Designing a minibinder against an FrmR family regulator

The target is a bacterial DNA-binding transcriptional regulator of the FrmR family.

Target sequence: MSSADCCGVESERRVERQNKDALTKRLNRIEGQVRGINRMVEEDRYCIDILTQVAAAKSALDAIALQLLESHAHGCVKQAIESGEGEAAIGELVTVVKRMVGG

Starting binder sequence: SNLTPPERKLRISQLKVLATAVKVLLKGAKIILKIAKVLKEMTAMRMNAGYLTKPSFKAMKFAQDLIQEKKDEIAGHKQAIKEIEAEIAAL

Computed backbone of the complex, before any changes:
Amino acid sequence: MSSADCCGVESERRVERQNKDALTKRLNRIEGQVRGINRMVEEDRYCIDILTQVAAAKSALDAIALQLLESHAHGCVKQAIESGEGEAAIGELVTVVKRMVGG
Amino acid sequence: SNLTPPERKLRISQLKVLATAVKVLLKGAKIILKIAKVLKEMTAMRMNAGYLTKPSFKAMKFAQDLIQEKKDEIAGHKQAIKEIEAEIAAL
């Protein structure tokens, strides 16, 4: 990683991923699911049918989150074991998981 | 059952939609359970490395509680699906 980006313009953390194409395809499918939900609303479909599709889209996003988390865990295991700063990484992750489950 | 044929067909359709919805909720709960188990594993690795801090214990408790909560939800969803399918079979 080059340090040429240091001086005051950094606002976002970035990583390289091997599975970016697969993730993008899954996200595109989820986008289609959301468009489908919108169409069901426009068609005045039965509410439970719509809610089922909403729940399916949420599950698909959670699967993306799991895939990202597993990749993060593999990259962070050595850091967490060997670093006093691993505690902040765990706390950050707990915060994210709490938001995913509402509570 | 004393349902007319149209009423029975409607009830079966409603139960099938409900079973599908619960199956989707079951899948979602299983995914969150796996996420909670990964969080527990990462926290355990820190504690085994000697980081026995208040935040570490708090993270472990959160992960353990979430695991148990999702295990209970999964069991409940499985039982609900079984009951719905039995009701359909009885109609």

All structures and outcomes here are computed predictions, and none has been confirmed by experiment.

The first variant makes the edit Val17→Ser in the binder's first helix, where valine rests against the target's Ile48. It ranks better than the starting design and becomes the baseline, the design on which further edits are made and judged. The serine only grazes target Asp49. A small polar group may suit that acidic neighbor, but so faint a contact explains little.

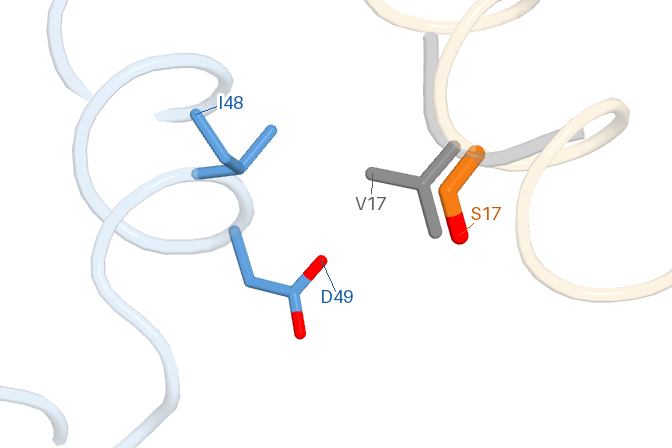
Val17→Ser near target Ile48 and Asp49, with the old side chain in gray, the new one in orange and target residues in blue. Dashes in these pictures mark polar contacts in a single prediction; a bond that most other predictions lack is treated as absent in the text.

The next variant combines Ala21→Asn, Leu39→Trp and Thr53→Tyr. In the first helix, Ala21 meets target Thr52 and Leu39 meets target Leu93 and Val94, while the loop residue Thr53 hydrogen-bonds to target Glu87. The combination scores far below the baseline and is dropped. The binder cannot be placed reliably, so there are no new contacts to read. Crowding by tryptophan is plausible, but this variant cannot separate the edits.

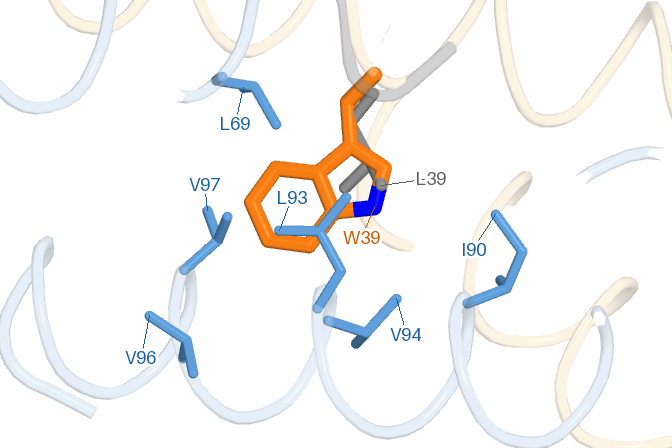
Leu39→Trp, overlaid on the earlier design's pose, with target Leu69, Ile90, Leu93, Val94 and Val97.

Thr20→Asn, Val24→Glu and Ile32→His come together in the first helix. Thr20 lightly brushes target Thr52, Val24 lies against target Ala55 and Ala56, and Ile32 against target Asp62 and Val101. The variant is predicted to bind more tightly, and all three edits are kept. His32 retains its neighbors and adds a hydrogen bond to target Asp62, Glu24 contacts target Thr52 and Ala56, and Asn20 stays peripheral. Binder Ser17 now hydrogen-bonds to target Asp49, as does the Gly28 backbone to target Ser59, though some contacts near the helix's far end are lost. Giving the aspartate a polar partner may help, but the credit belongs to the set.

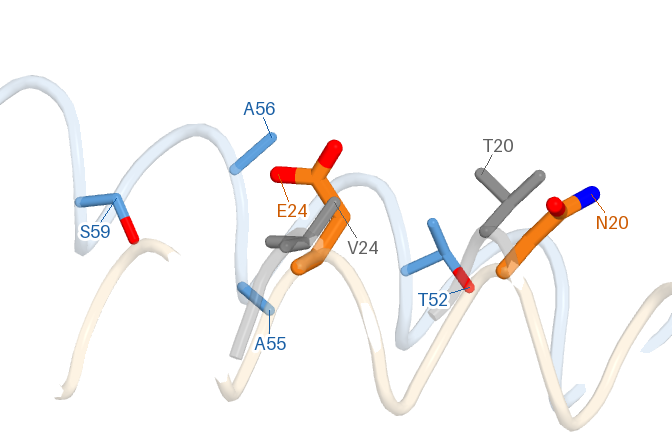
Val24→Glu and Thr20→Asn with target Thr52, Ala55, Ala56 and Ser59.

In the binder's second helix, Glu69→Ser shortens a side chain that just reaches the target's terminal Gly103. The variant ranks about level with the baseline and is not kept. Serine makes no lasting contact with the target, which suggests that the original touch contributes little.

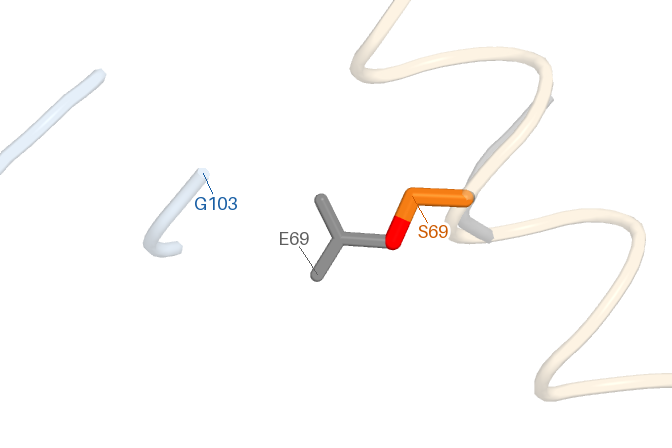
Glu69→Ser with target Gly103.

Ile35→Arg changes a first-helix residue nestled among target Leu66, Leu69 and Val101. It is strongly disfavored by the calculation, and isoleucine stays. No trustworthy arrangement of the complex emerges. The likely reason is that a long, charged side chain must shed water to enter this hydrophobic patch and finds little to compensate.

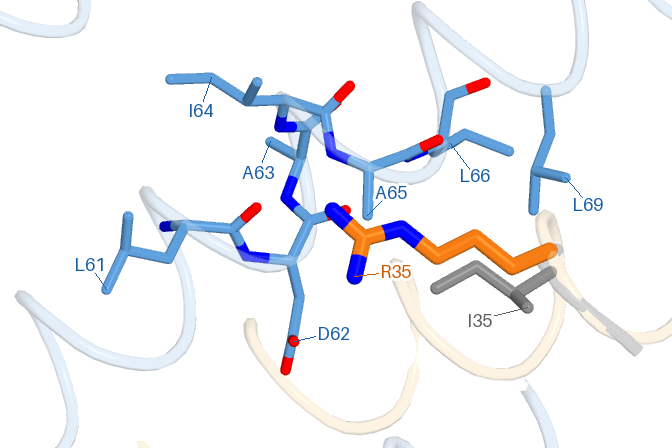
Ile35→Arg, overlaid on the earlier design's pose, with target Asp62, Ala65, Leu66 and Leu69.

Leu39→Trp now appears alone, replacing a leucine that contacts target Leu93, Val94 and Val97. The variant ranks far worse, leaving the baseline unchanged. Again the binder's placement is uncertain. This edit is enough to cause a large loss by itself, so it could account for the earlier combination's result. Tryptophan is hydrophobic, but probably too large for the space leucine fills.

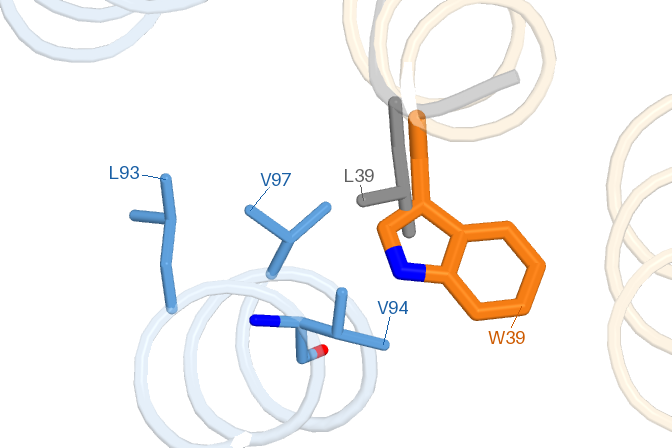
Leu39→Trp with target Leu93, Val94 and Val97.

Another variant joins Glu24→Asn, Ile35→Arg and Tyr51→Leu. Glu24 touches target Thr52 and Ala56, Ile35 occupies its hydrophobic patch, and the loop residue Tyr51 leans on target Ile81 and hydrogen-bonds to its backbone. Predicted binding is far weaker, and the edits are discarded. The modelled complex is too uncertain to show contacts. Arg35 alone already gives a large loss, so little can be learned about its companions.

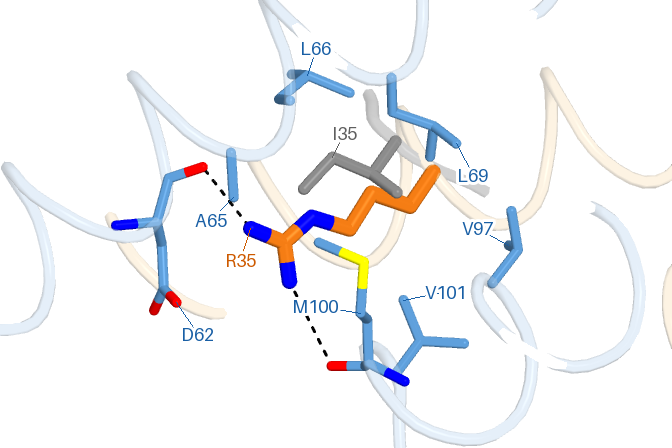
Ile35→Arg with target Asp62, Leu66, Leu69, Val97, Met100 and Val101.

Ala21→Leu enlarges a first-helix residue that scarcely reaches target Ile48 and Thr52. This variant scores above the baseline and replaces it. The leucine settles against target Ile48 and Leu51, probably covering nonpolar surface that a methyl group cannot. Farther along, binder Ile31 gains contact with target Leu66 and binder Val38 with target Glu70, while the binder's Met45 and Arg46 give up some interactions.

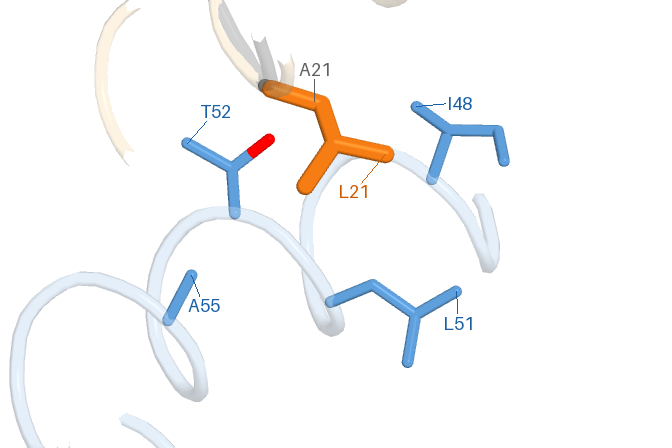
Ala21→Leu with target Ile48, Leu51, Thr52 and Ala55.

Lys27→Met, Lys34→Phe and Leu66→Ala span both binder helices. In the first, Lys27 skims target Ser59 and Lys34 lies along target Leu66; in the second, the binder's own Leu66 meets target Val101. The variant ranks far worse and is set aside. Met27 and Phe34 keep the same neighbors, but Ala66 hardly reaches the valine, and binder Leu39 and Phe62 lose target Leu93 and Val94, respectively. Looser hydrophobic packing may be responsible, though no edit is isolated.

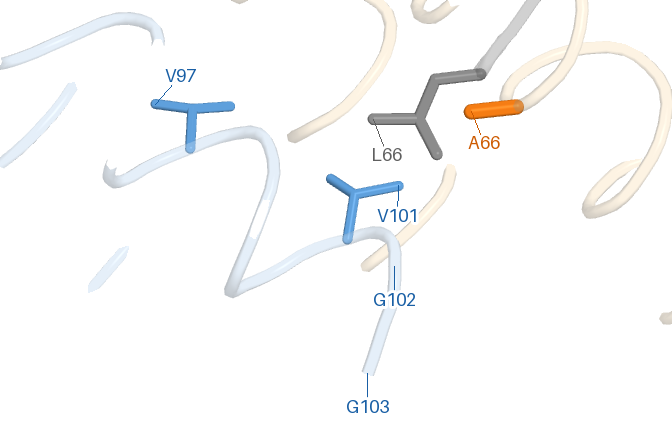
Binder Leu66→Ala with target Val97, Val101, Gly102 and Gly103.

Glu24→Trp puts a large aromatic group where glutamate now contacts target Ala56. The variant is predicted to bind more weakly, so glutamate remains. Tryptophan spreads over target Ala55, Ala56 and Ser59, but the hydrogen bond from the binder's Gly28 backbone to that serine disappears. The ring may disturb the close approach of the helices despite touching more surface.

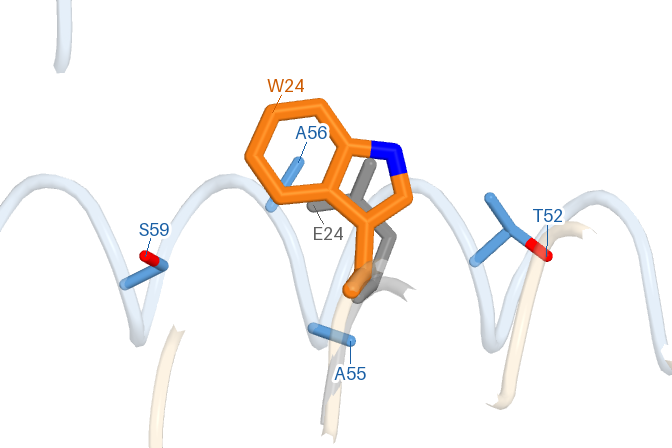
Glu24→Trp with target Thr52, Ala55, Ala56 and Ser59.

Glu24→His places a smaller ring at the same site beside target Ala56. It ranks worse and is not carried forward. Histidine touches target Thr52 and Ala56 with no loss elsewhere, so the contacts do not explain the result. Taken together, the two ring substitutions suggest a preference for glutamate's flexibility or negative charge.

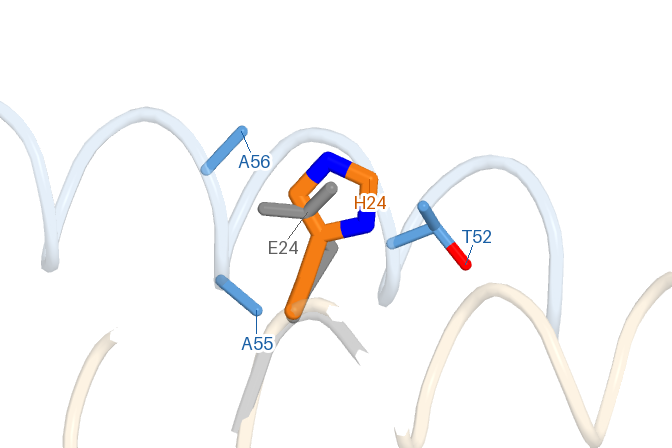
Glu24→His with target Thr52, Ala55 and Ala56.

Gly28→Gln adds a side chain where the first helix's backbone hydrogen-bonds to target Ser59. The calculation has no clear preference, and the baseline keeps glycine. Glutamine makes only glancing contact with target Lys58, Ser59 and Asp62, while binder Ile35 picks up target Leu69. These small gains may offset the missing hydrogen bond.

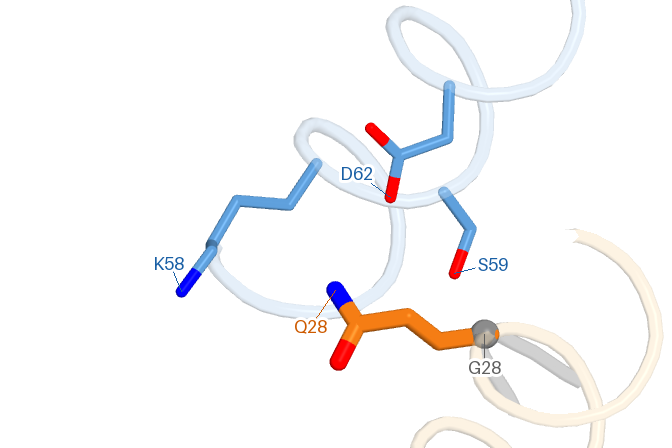
Gly28→Gln with target Lys58, Ser59 and Asp62.

Next come Ile31→Arg, Ser56→Asn and Phe62→Asp. Ile31, in the first helix, fits among target Ser59, Asp62, Ala63 and Leu66. In the second, Ser56 grazes target Glu87, and Phe62 covers target Val94 and Lys98. The set is strongly disfavored and is dropped. Binder Asp62 forms a salt bridge with target Lys98 but leaves Val94, Arg31 retains only target Asp62 and Ala63, and Asn56 remains marginal. Binder Gly28, Ile35 and Leu39 also lose contacts. The new charge pair apparently cannot repay the lost packing, although the blame cannot be divided among the edits.

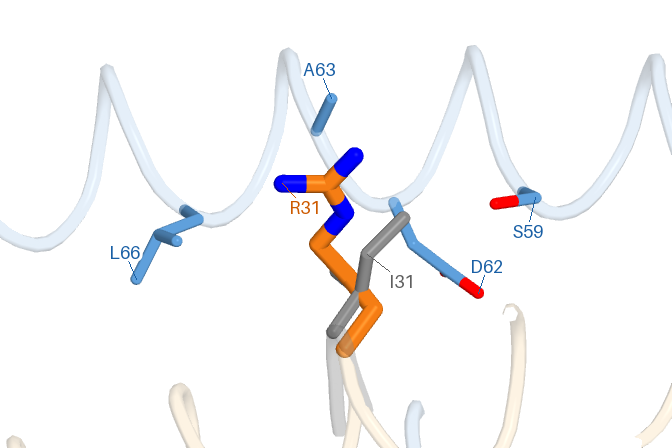
Ile31→Arg with target Ser59, Asp62, Ala63 and Leu66.

Arg46→Ala trims a residue late in the first helix that contacts target Gly86 and Ile90 and forms a salt bridge with target Glu87. The variant is predicted to bind far more tightly and becomes the baseline. Alanine sits against target Ile81 and Ile90. Binder Glu41 gains a hydrogen bond to target His74, and binder Ile35 and Met42 reach target Leu69 and Lys78, respectively, although binder Val38 loses target Glu70. The small side chain probably lets the helix seat more closely, which seems to outweigh the salt bridge.

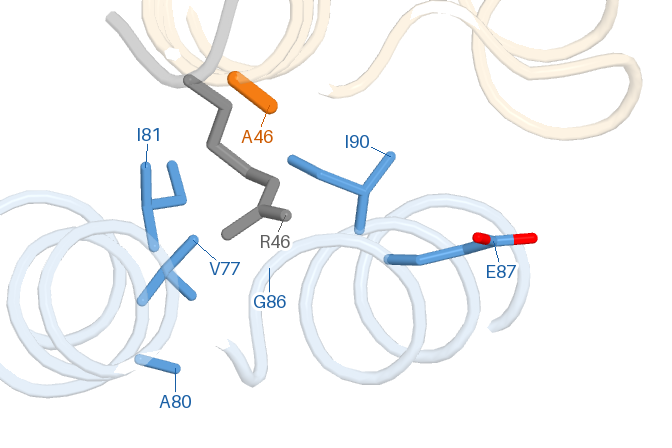
Arg46→Ala with target Val77, Ala80, Ile81, Gly86, Glu87 and Ile90.

Leu21→Ile, Ile31→Lys and Thr53→Glu are made together. Leu21 contacts target Ile48 and Leu51, with a backbone hydrogen bond to Thr52; Ile31 spans target Ser59, Asp62, Ala63 and Leu66; and Thr53 touches target Glu87. The variant scores far below the baseline, which stands. Ile21 keeps its neighbors without the hydrogen bond, Glu53 sits beside the like-charged target Glu87, and Lys31 loses target Ser59 and Leu66, just as arginine does. The parallel suggests that position 31 prefers a hydrophobic residue, but neither substitution occurs alone, and repulsion at position 53 could contribute.

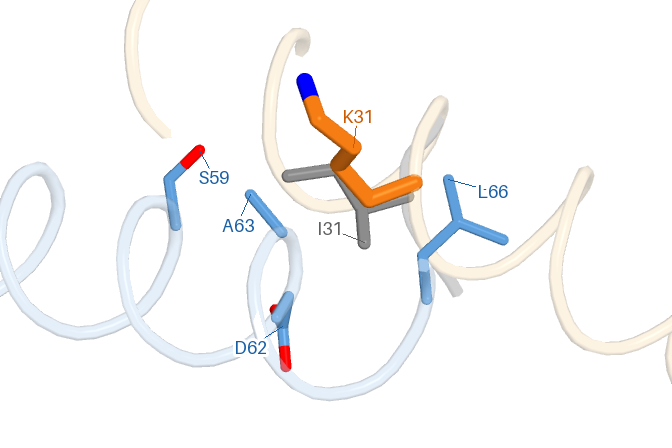
Ile31→Lys with target Ser59, Asp62, Ala63 and Leu66.

Tyr51→Arg alters the binder's loop, where tyrosine hydrogen-bonds to the backbone of target Ile81, Gly84 and Gly86 and also touches Glu87. Predicted binding is essentially unchanged, and tyrosine is retained. Arginine finds no stable partner on the target. The contacts do not explain this tolerance, and the tyrosine's interactions may be worth less than they appear.

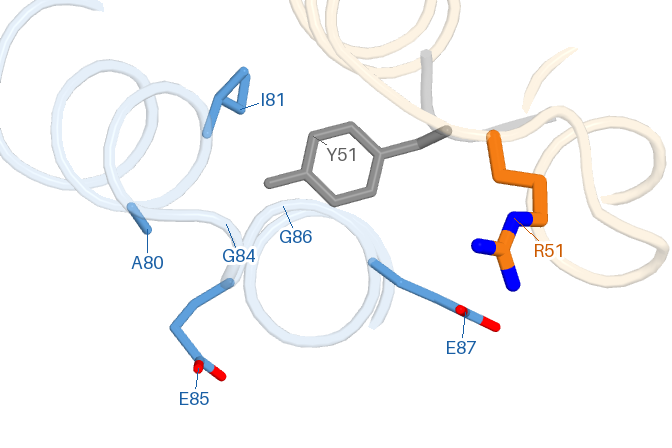
Tyr51→Arg with target Ala80, Ile81, Gly84, Glu85, Gly86 and Glu87.

The best design overall carries Val17→Ser, Thr20→Asn, Ala21→Leu, Val24→Glu, Ile32→His and Arg46→Ala. It ranks far better than the start, and its interface is predicted with confidence.

Final binder sequence: SNLTPPERKLRISQLKSLANLVKELLKGAKIHLKIAKVLKEMTAMAMNAGYLTKPSFKAMKFAQDLIQEKKDEIAGHKQAIKEIEAEIAAL

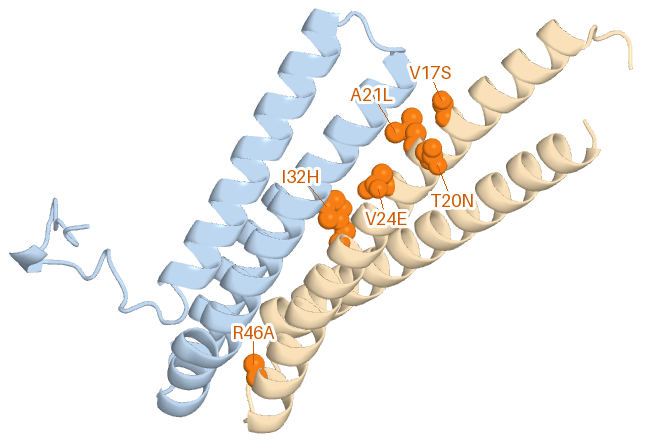
The final complex, with the target in pale blue, the binder in pale orange and side chains that differ from the start as orange spheres.

Against this target, the predictions favor a long binder helix with a well-fitted aliphatic face. Leu21 covers target Ile48 and Leu51, Ile31 lies between target Ser59 and Leu66, Ile35 meets target Leu66, Leu69, Val97 and Val101, and Leu39 meets target Leu93, Val94 and Val97. A small residue at 46 is strongly favored over arginine beside target Ile81 and Ile90. The binder's Phe62 and Leu66 appear to extend the hydrophobic face, although their support, like that for Ile31, comes only from combined edits.

Around that face, the predictions favor polar binder residues: serine at 17 near target Asp49, glutamate over a ring at 24 and, as part of a set, histidine at 32 facing target Asp62. Binder positions 28, 51 and 69 tolerate the substitutions tried. The calculations argue against arginine at 35, tryptophan at 39 and probably a long, positively charged side chain at 31, and against giving up close hydrophobic packing for a salt bridge.